Side-chain replacements in an antibody Fv against a tyrosine–tRNA ligase S4 domain

The target is the S4 RNA-binding domain of tyrosine–tRNA ligase 1 from Pseudoalteromonas translucida. The site runs from a polar helix through a largely acidic loop to a patch rich in lysine and arginine.

The target sequence: INIAELLVKSELASSKRTARELINANAIKINGEAITDEHAQLDFPLFDRFWVMQRGKKQFRLIKL

The starting Fv: VH: EVQLVQSGAEVKKPGSSVKVSCKASGGTFRNYYISWVRQAPGQGLEWMGGIDLKLGYINYAQKFQGRVTITADESTSTAYMELSSLRSEDTAVYYCARRSKGSSSDDDDIFSWGQGTLVTVSS VL: NFMLTQPHSVSESPGKTVTISCTRSSGDIDDYYVYWYQQRPGSAPTTVIYRDDQRPSGVPDRFSGSIDSSSNSASLTISGLKTEDEADYYCQSLDDETIGYVFGGGTKLTVL

Computed backbone of the complex, before any changes:
Amino acid sequence: INIAELLVKSELASSKRTARELINANAIKINGEAITDEHAQLDFPLFDRFWVMQRGKKQFRLIKL
Amino acid sequence: EVQLVQSGAEVKKPGSSVKVSCKASGGTFRNYYISWVRQAPGQGLEWMGGIDLKLGYINYAQKFQGRVTITADESTSTAYMELSSLRSEDTAVYYCARRSKGSSSDDDDIFSWGQGTLVTVSS
Amino acid sequence: NFMLTQPHSVSESPGKTVTISCTRSSGDIDDYYVYWYQQRPGSAPTTVIYRDDQRPSGVPDRFSGSIDSSSNSASLTISGLKTEDEADYYCQSLDDETIGYVFGGGTKLTVL
Repeated sequence: INIAELLVKSELASSKRTARELINANAIKINGEAITDEHAQLDFPLFDRFWVMQRGKKQFRLIKL
Repeated sequence: EVQLVQSGAEVKKPGSSVKVSCKASGGTFRNYYISWVRQAPGQGLEWMGGIDLKLGYINYAQKFQGRVTITADESTSTAYMELSSLRSEDTAVYYCARRSKGSSSDDDDIFSWGQGTLVTVSS
Repeated sequence: NFMLTQPHSVSESPGKTVTISCTRSSGDIDDYYVYWYQQRPGSAPTTVIYRDDQRPSGVPDRFSGSIDSSSNSASLTISGLKTEDEADYYCQSLDDETIGYVFGGGTKLTVL
């Protein structure tokens, strides 16, 4: 799963270029963990169902699996 | 214990270019994000751009877009910043700084800085 | 496109406490983490606070960071001042429009 693509699909980022810039700026967290690589292996979802994606400190998106 | 060693001071004429190198030792160079920041005499820090070595992605500050080129050579573990069309206001100390890209850790969010390279632009 | 405004200089006696402010001119200081860098004369910057209030390994606990949303500012607080703390201090945050780093203008701390 490519995290830059998830950021665009969830509308947390407007493009893959913007998504990559945000990741490189350490502005992205998933389930509270900082993401520094768009190819990073994602940890277990919360309650086996959800990833909570975060841009900066206040923008959140919930991804239901 | 990653160290960044930059090239030596340079004196340049207006209109010319300068290319500053930043050699990393220790760690895995491909996993670095390397940022370039400059500081004019008596002034503050100003971000110029950076390179994500794993993805080959480069981001430039808008102020320097068109004049700055950031590159890297994995075989020598060296990043480069080239600034063209130099003016006297480009006189500054140029720093490279890096952080590791990897799993979620505090070290991935902390920059380590090179010693700086003084570039003086004068007639 | 915003500025981070810091006082030009602050001074205080050894053993006392100083607070250096970092005020964001537009937008919300809480949108992105604030980082603090120390730069001693003739040296490269080093990180003393990351992610608003976290200390890297090796940074003494007398350094602390905070965010005040009501004043749209971040603060670096140094307690128990030592002469070795005499340095320039810069805050830094992320510009959401350009996804680039913005540094404050810097504060010269003098320990008298």

All structures here are computed, so every effect on binding is a prediction rather than a measurement. Numbering is sequential along each chain; binder residues carry VH or VL, and unprefixed residues are the target's. Each mutant is built on and compared with the template, the best design so far.

In the starting model, VH covers the helix around E21 and N24 and the loop from T36 to E38. VL sets aspartates against R55, K57 and K58.

With R to M at position 99 of VH, the complex is predicted to be far less stable. This CDR-H3 arginine hydrogen-bonds to N26 and the backbone of N24. Methionine cannot donate such bonds, which may explain the loss, though the mutant gives no reliable binding geometry to inspect. The arginine stays.

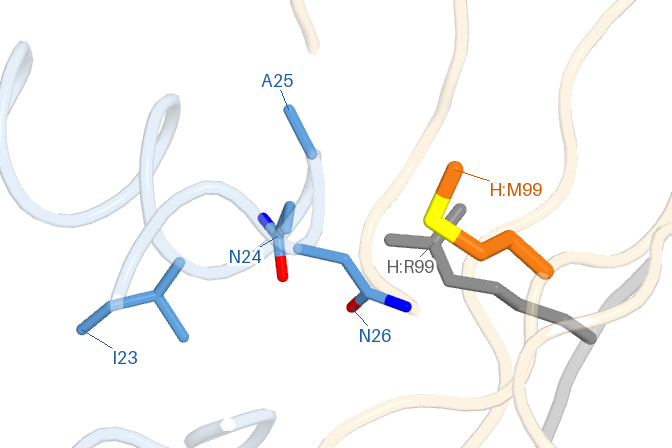
R to M at VH 99, overlaid on the earlier pose beside I23 to N26, with the old side chain gray, the new one orange and target residues blue. Dashes in these pictures mark polar contacts in a single prediction; the text counts only contacts that most of the models share.

The replacement S to K at position 103 of VH tightens the modelled hold on the target. Serine only grazes T36, whereas lysine reaches E33 and D43 to form salt bridges, lies against I35 and hydrogen-bonds to the Q41 backbone. Its length and charge appear to suit this acidic loop. VH K101 and VH G102 also gain loop contacts, while VH R99 loses its bond to N26. This mutant becomes the template.

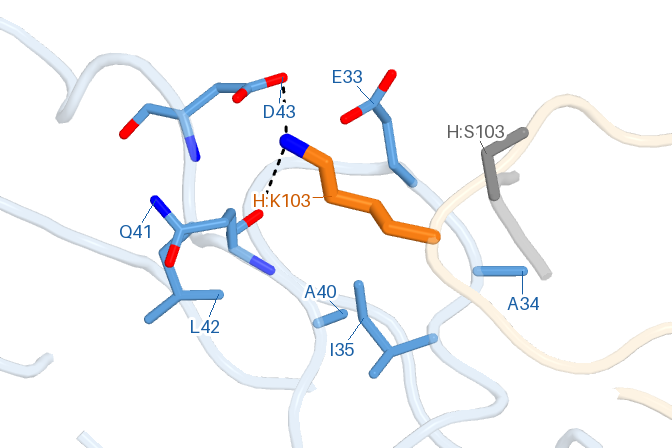
S to K at VH 103, with target E33, I35, Q41 and D43.

D to G at position 109 of VH is computed to be favorable. The aspartate hydrogen-bonds to N26, which glycine hardly reaches, but VL Y35 and VL R51 now bond to N26 instead. Removing the side chain may give them access. The glycine is carried forward.

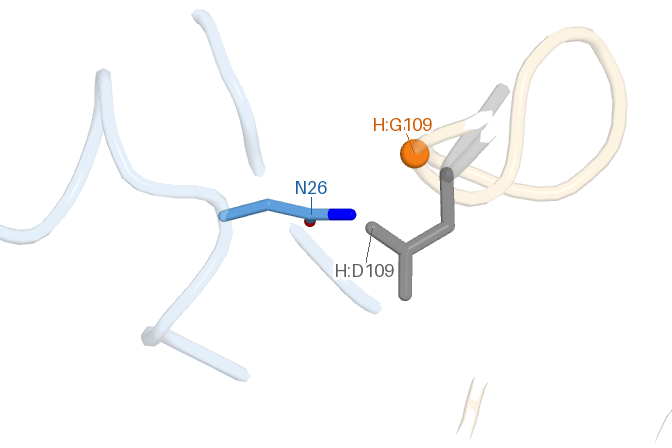
D to G at VH 109, with target N26.

Adding D to Q at position 52 of VH is expected to make binding much weaker. The CDR-H2 aspartate rests against N24 and hydrogen-bonds to it. Glutamine is longer and neutral, so either fit or charge could be responsible, but the mutant cannot be placed with confidence. The template is unchanged.

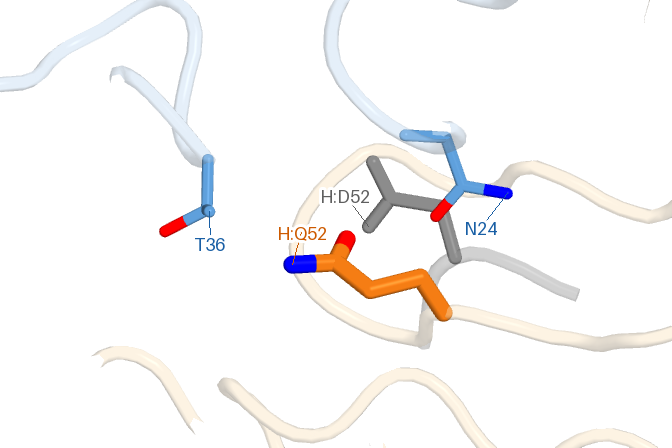
D to Q at VH 52, with target N24 and T36.

The predicted affinity of the reversion, K to S at position 103 of VH, falls far behind the template's. Serine is presumably too short to replace the contacts with E33, Q41 and D43, and no dependable complex emerges. The starting design does form a modelled interface with serine here, so the contacts do not fully explain the size of the drop. Lysine is kept.

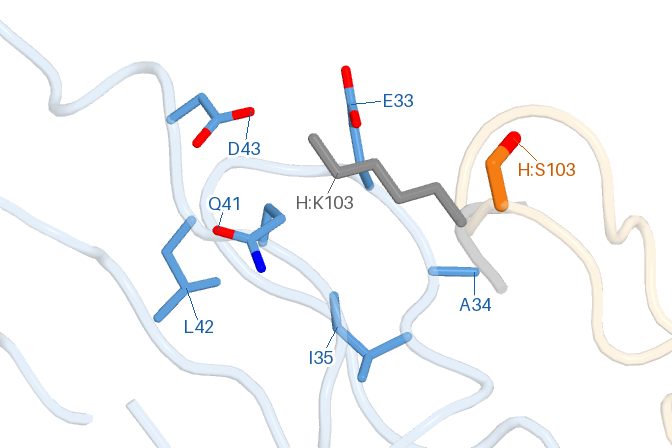
K to S at VH 103, with target E33, Q41 and D43.

Next to the template, a VH mutant with Y to F at position 57 and N to H at position 59 is predicted to bind far better. Phenylalanine keeps the ring against R17, R20 and E21 but gives up tyrosine's hydrogen bonds to E21 and the R17 backbone. Histidine leans on E21, as asparagine does. The backbones of VH I58 and VL D96 gain bonds to R17 and R55 respectively, and VL Y35 loses its bond to N26. The hydroxyl seems dispensable, but neither replacement can be credited alone. Both enter the template.

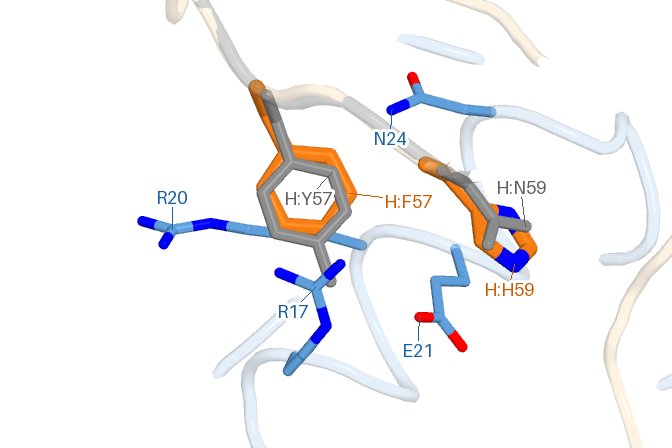
Y to F at VH 57 and N to H at VH 59, with target R17, R20, E21 and N24.

If the binder acquires D to F at position 96 of VL, the modelled complex is much less stable. This CDR-L3 aspartate holds R55 through a salt bridge and a backbone hydrogen bond. Phenylalanine removes the charge and adds bulk, either of which might explain why no convincing pose is found. It is discarded.

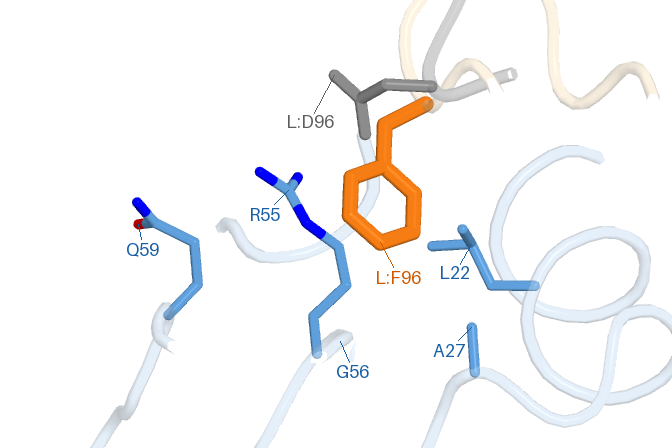
D to F at VL 96, with target L22, R55 and Q59.

Combining L to D at position 55 of VH with D to E at position 31 of VL leaves the predicted hold about the same. VH D55 forms a salt bridge with R20 but puts negative charge beside E38, where leucine simply packs. VH D52 also pairs with R20 and loses its hydrogen bond to N24. VL E31 keeps the backbone bond to K57 but not the salt bridge to K58. Gains and losses may cancel, and neither replacement is retained.

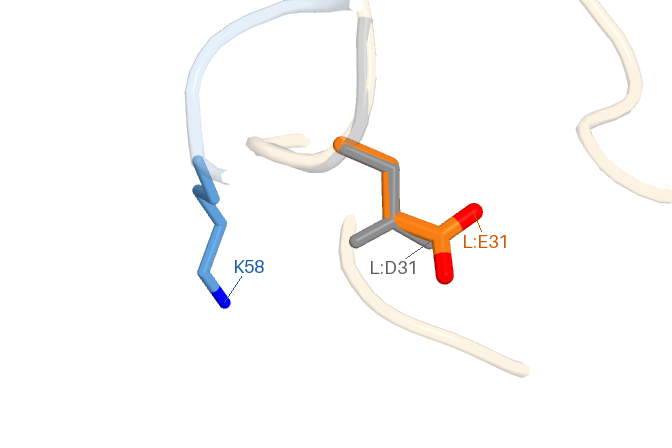
D to E at VL 31, with target K58.

D to E at position 52 of VL has essentially no computed effect. Either acid in this CDR-L2 position forms a salt bridge with K57, whose flexible side chain probably accommodates the extra methylene. The template keeps aspartate.

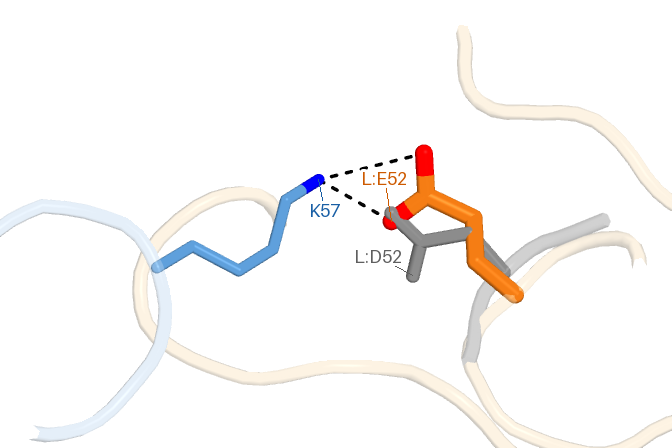
D to E at VL 52, with target K57.

Introducing K to I at position 103 of VH is expected to make little difference to binding. Isoleucine forgoes the D43 salt bridge and the Q41 backbone bond, settling against I35 and A40. Given the serine results, this suggests that the position needs enough side chain to engage the loop, and that nonpolar contact can stand in for charge. Lysine remains.

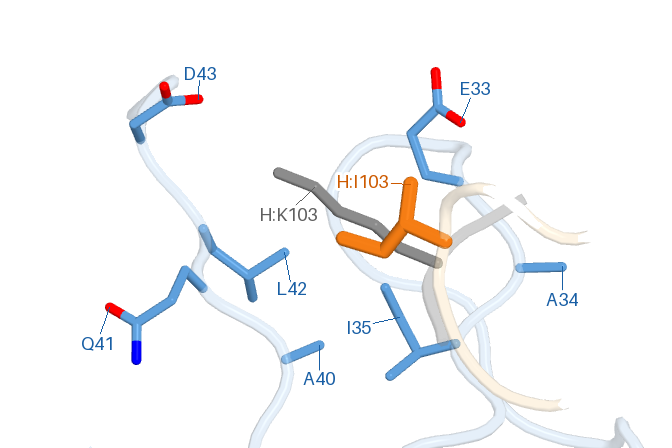
K to I at VH 103, with target I35, A40, Q41 and D43.

With F to M at position 57 and G to E at position 102, both in VH, predicted affinity comes out behind the template's. Methionine still covers R17, R20 and E21. Glutamate makes no lasting contact, whereas glycine's backbone hydrogen-bonds to T36 and D37. Gains elsewhere, including VH L55 against R20, do not compensate. An acid may fit poorly beside this acidic loop, but the lost ring could matter too. Both replacements are dropped.

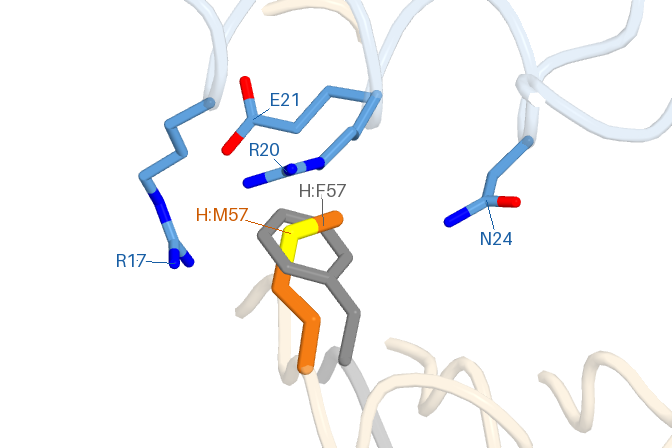
F to M at VH 57, with target R17, R20, E21 and N24.

Compared with the template, the mutant with D to L at position 30 of VL is predicted to bind worse. The CDR-L1 aspartate pairs with K57, while leucine merely brushes K57 and K58. The lost salt bridge is the likely cost, and aspartate stays.

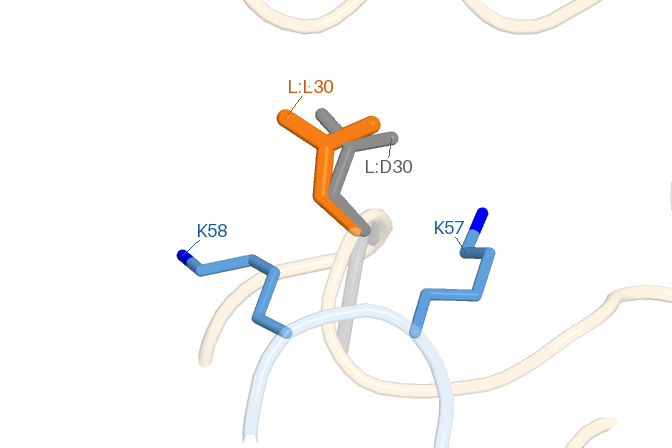
D to L at VL 30, with target K57 and K58.

Given D to G at position 108 of VH, the modelled complex is about as stable as before. In the template this aspartate only skims N26 and A34, and glycine is similarly marginal at N26, so there seems little to lose. The replacement is not adopted.

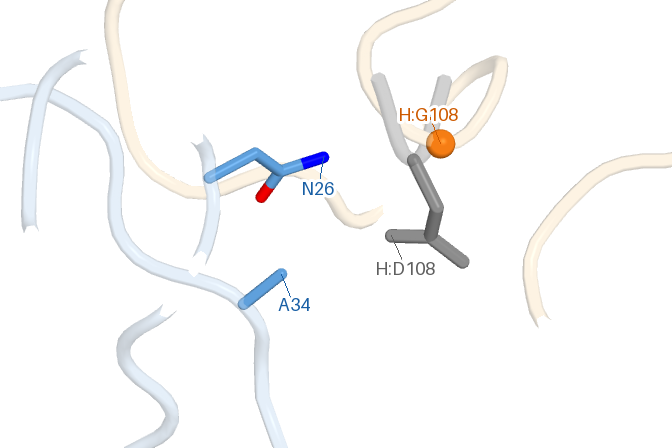
D to G at VH 108, with target N26 and A34.

Changing K to N at position 101 of VH greatly loosens the predicted hold. Lysine links helix and loop by hydrogen-bonding to N24 and the T36 backbone. Asparagine just rests on T36, apparently too short to span the gap, and VH D52 loses its own bond to N24 as well. The template keeps lysine.

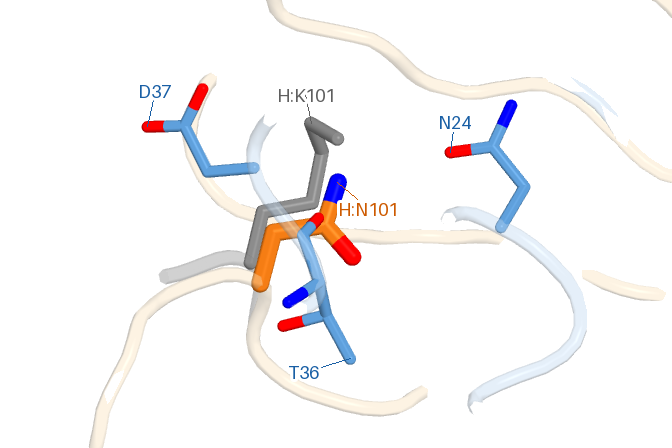
K to N at VH 101, with target N24, T36 and D37.

F to N at position 57 of VH is computed to be strongly unfavorable. Asparagine contacts and hydrogen-bonds to R17 and E21, but lacks the ring's contact with R20. The backbone bonds from VH I58 to R17 and VL D96 to R55 also disappear. Broad packing along these long charged side chains seems worth more than hydrogen bonds to them. Phenylalanine stays.

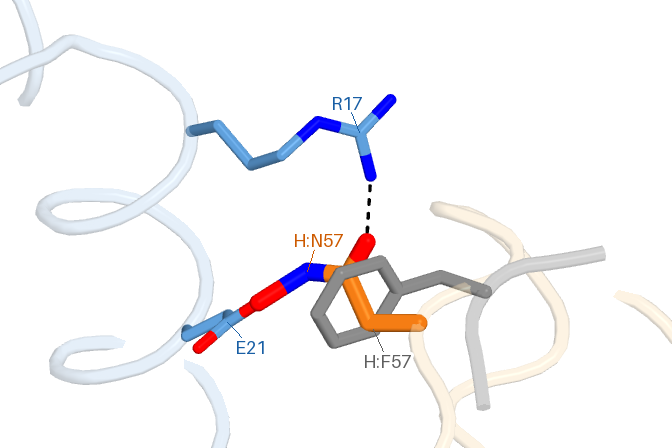
F to N at VH 57, with the old binder overlaid on the new pose beside target R17 and E21.

Adding D to V at position 96 of VL is expected to weaken binding severely. Valine cannot reproduce the salt bridge to R55, and the mutant's placement is uncertain. Since a small and a large hydrophobic residue both fare badly here, lost charge is a likelier cause than bulk. Aspartate is retained.

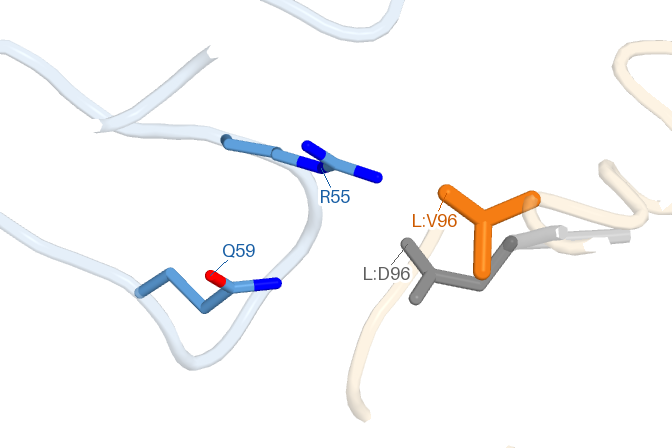
D to V at VL 96, overlaid on the earlier pose beside target R55 and Q59.

For D to I at position 52 of VL, predicted affinity lands far behind the template's. Isoleucine has no charge to pair with K57, and no trustworthy complex is obtained. Because glutamate is tolerated, the carboxylate appears to matter more than exact length. The template stands.

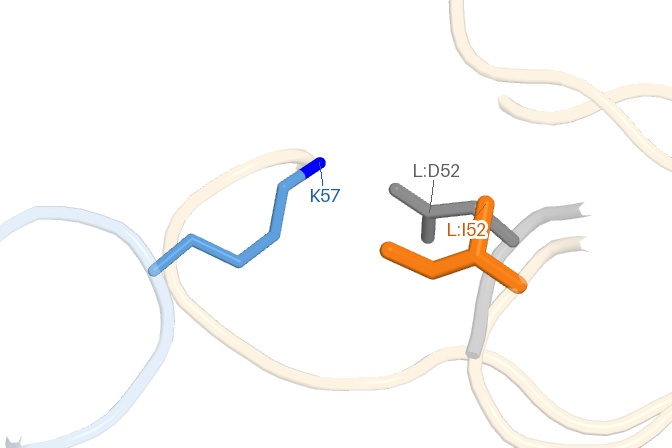
D to I at VL 52, overlaid on the earlier pose beside target K57.

The best design overall carries Y to F at position 57, N to H at position 59, S to K at position 103 and D to G at position 109, all in VH. It is predicted to bind far better than the start, with a confidently modelled interface.

Its sequence: VH: EVQLVQSGAEVKKPGSSVKVSCKASGGTFRNYYISWVRQAPGQGLEWMGGIDLKLGFIHYAQKFQGRVTITADESTSTAYMELSSLRSEDTAVYYCARRSKGKSSDDDGIFSWGQGTLVTVSS VL: NFMLTQPHSVSESPGKTVTISCTRSSGDIDDYYVYWYQQRPGSAPTTVIYRDDQRPSGVPDRFSGSIDSSSNSASLTISGLKTEDEADYYCQSLDDETIGYVFGGGTKLTVL

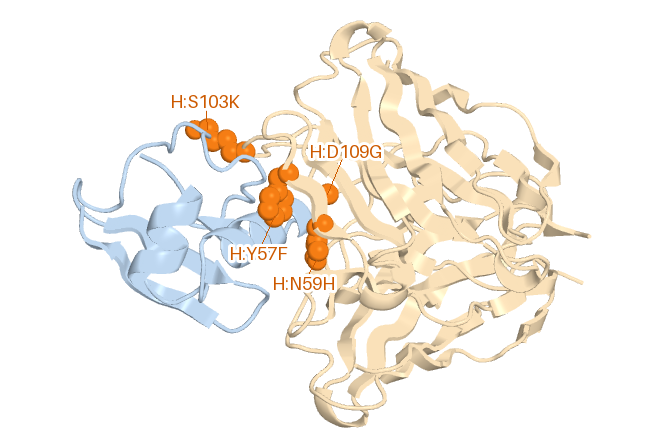
The whole final complex, with the target pale blue, the binder pale orange and side chains that differ from the start as orange spheres.

The predictions favor acids facing the target's basic patch: VL D96 at R55, and VL D30 plus either aspartate or glutamate at VL 52 for K57. Around N24 they favor the hydrogen-bonding side chains of VH D52, VH R99 and VH K101, with glycine at VH 109 near N26. The helix is best served by the broad nonpolar face of VH F57, together with VH H59, whose separate contribution is unknown. The acidic loop prefers a substantial side chain at VH 103, either lysine or isoleucine.

They disfavor hydrophobic replacements for those VL acids, neutral substitutes for the charged residues around N24, and short polar side chains at VH 57 or VH 103. VH G102 is probably best left to make its backbone bonds, although that evidence comes only from a double mutant.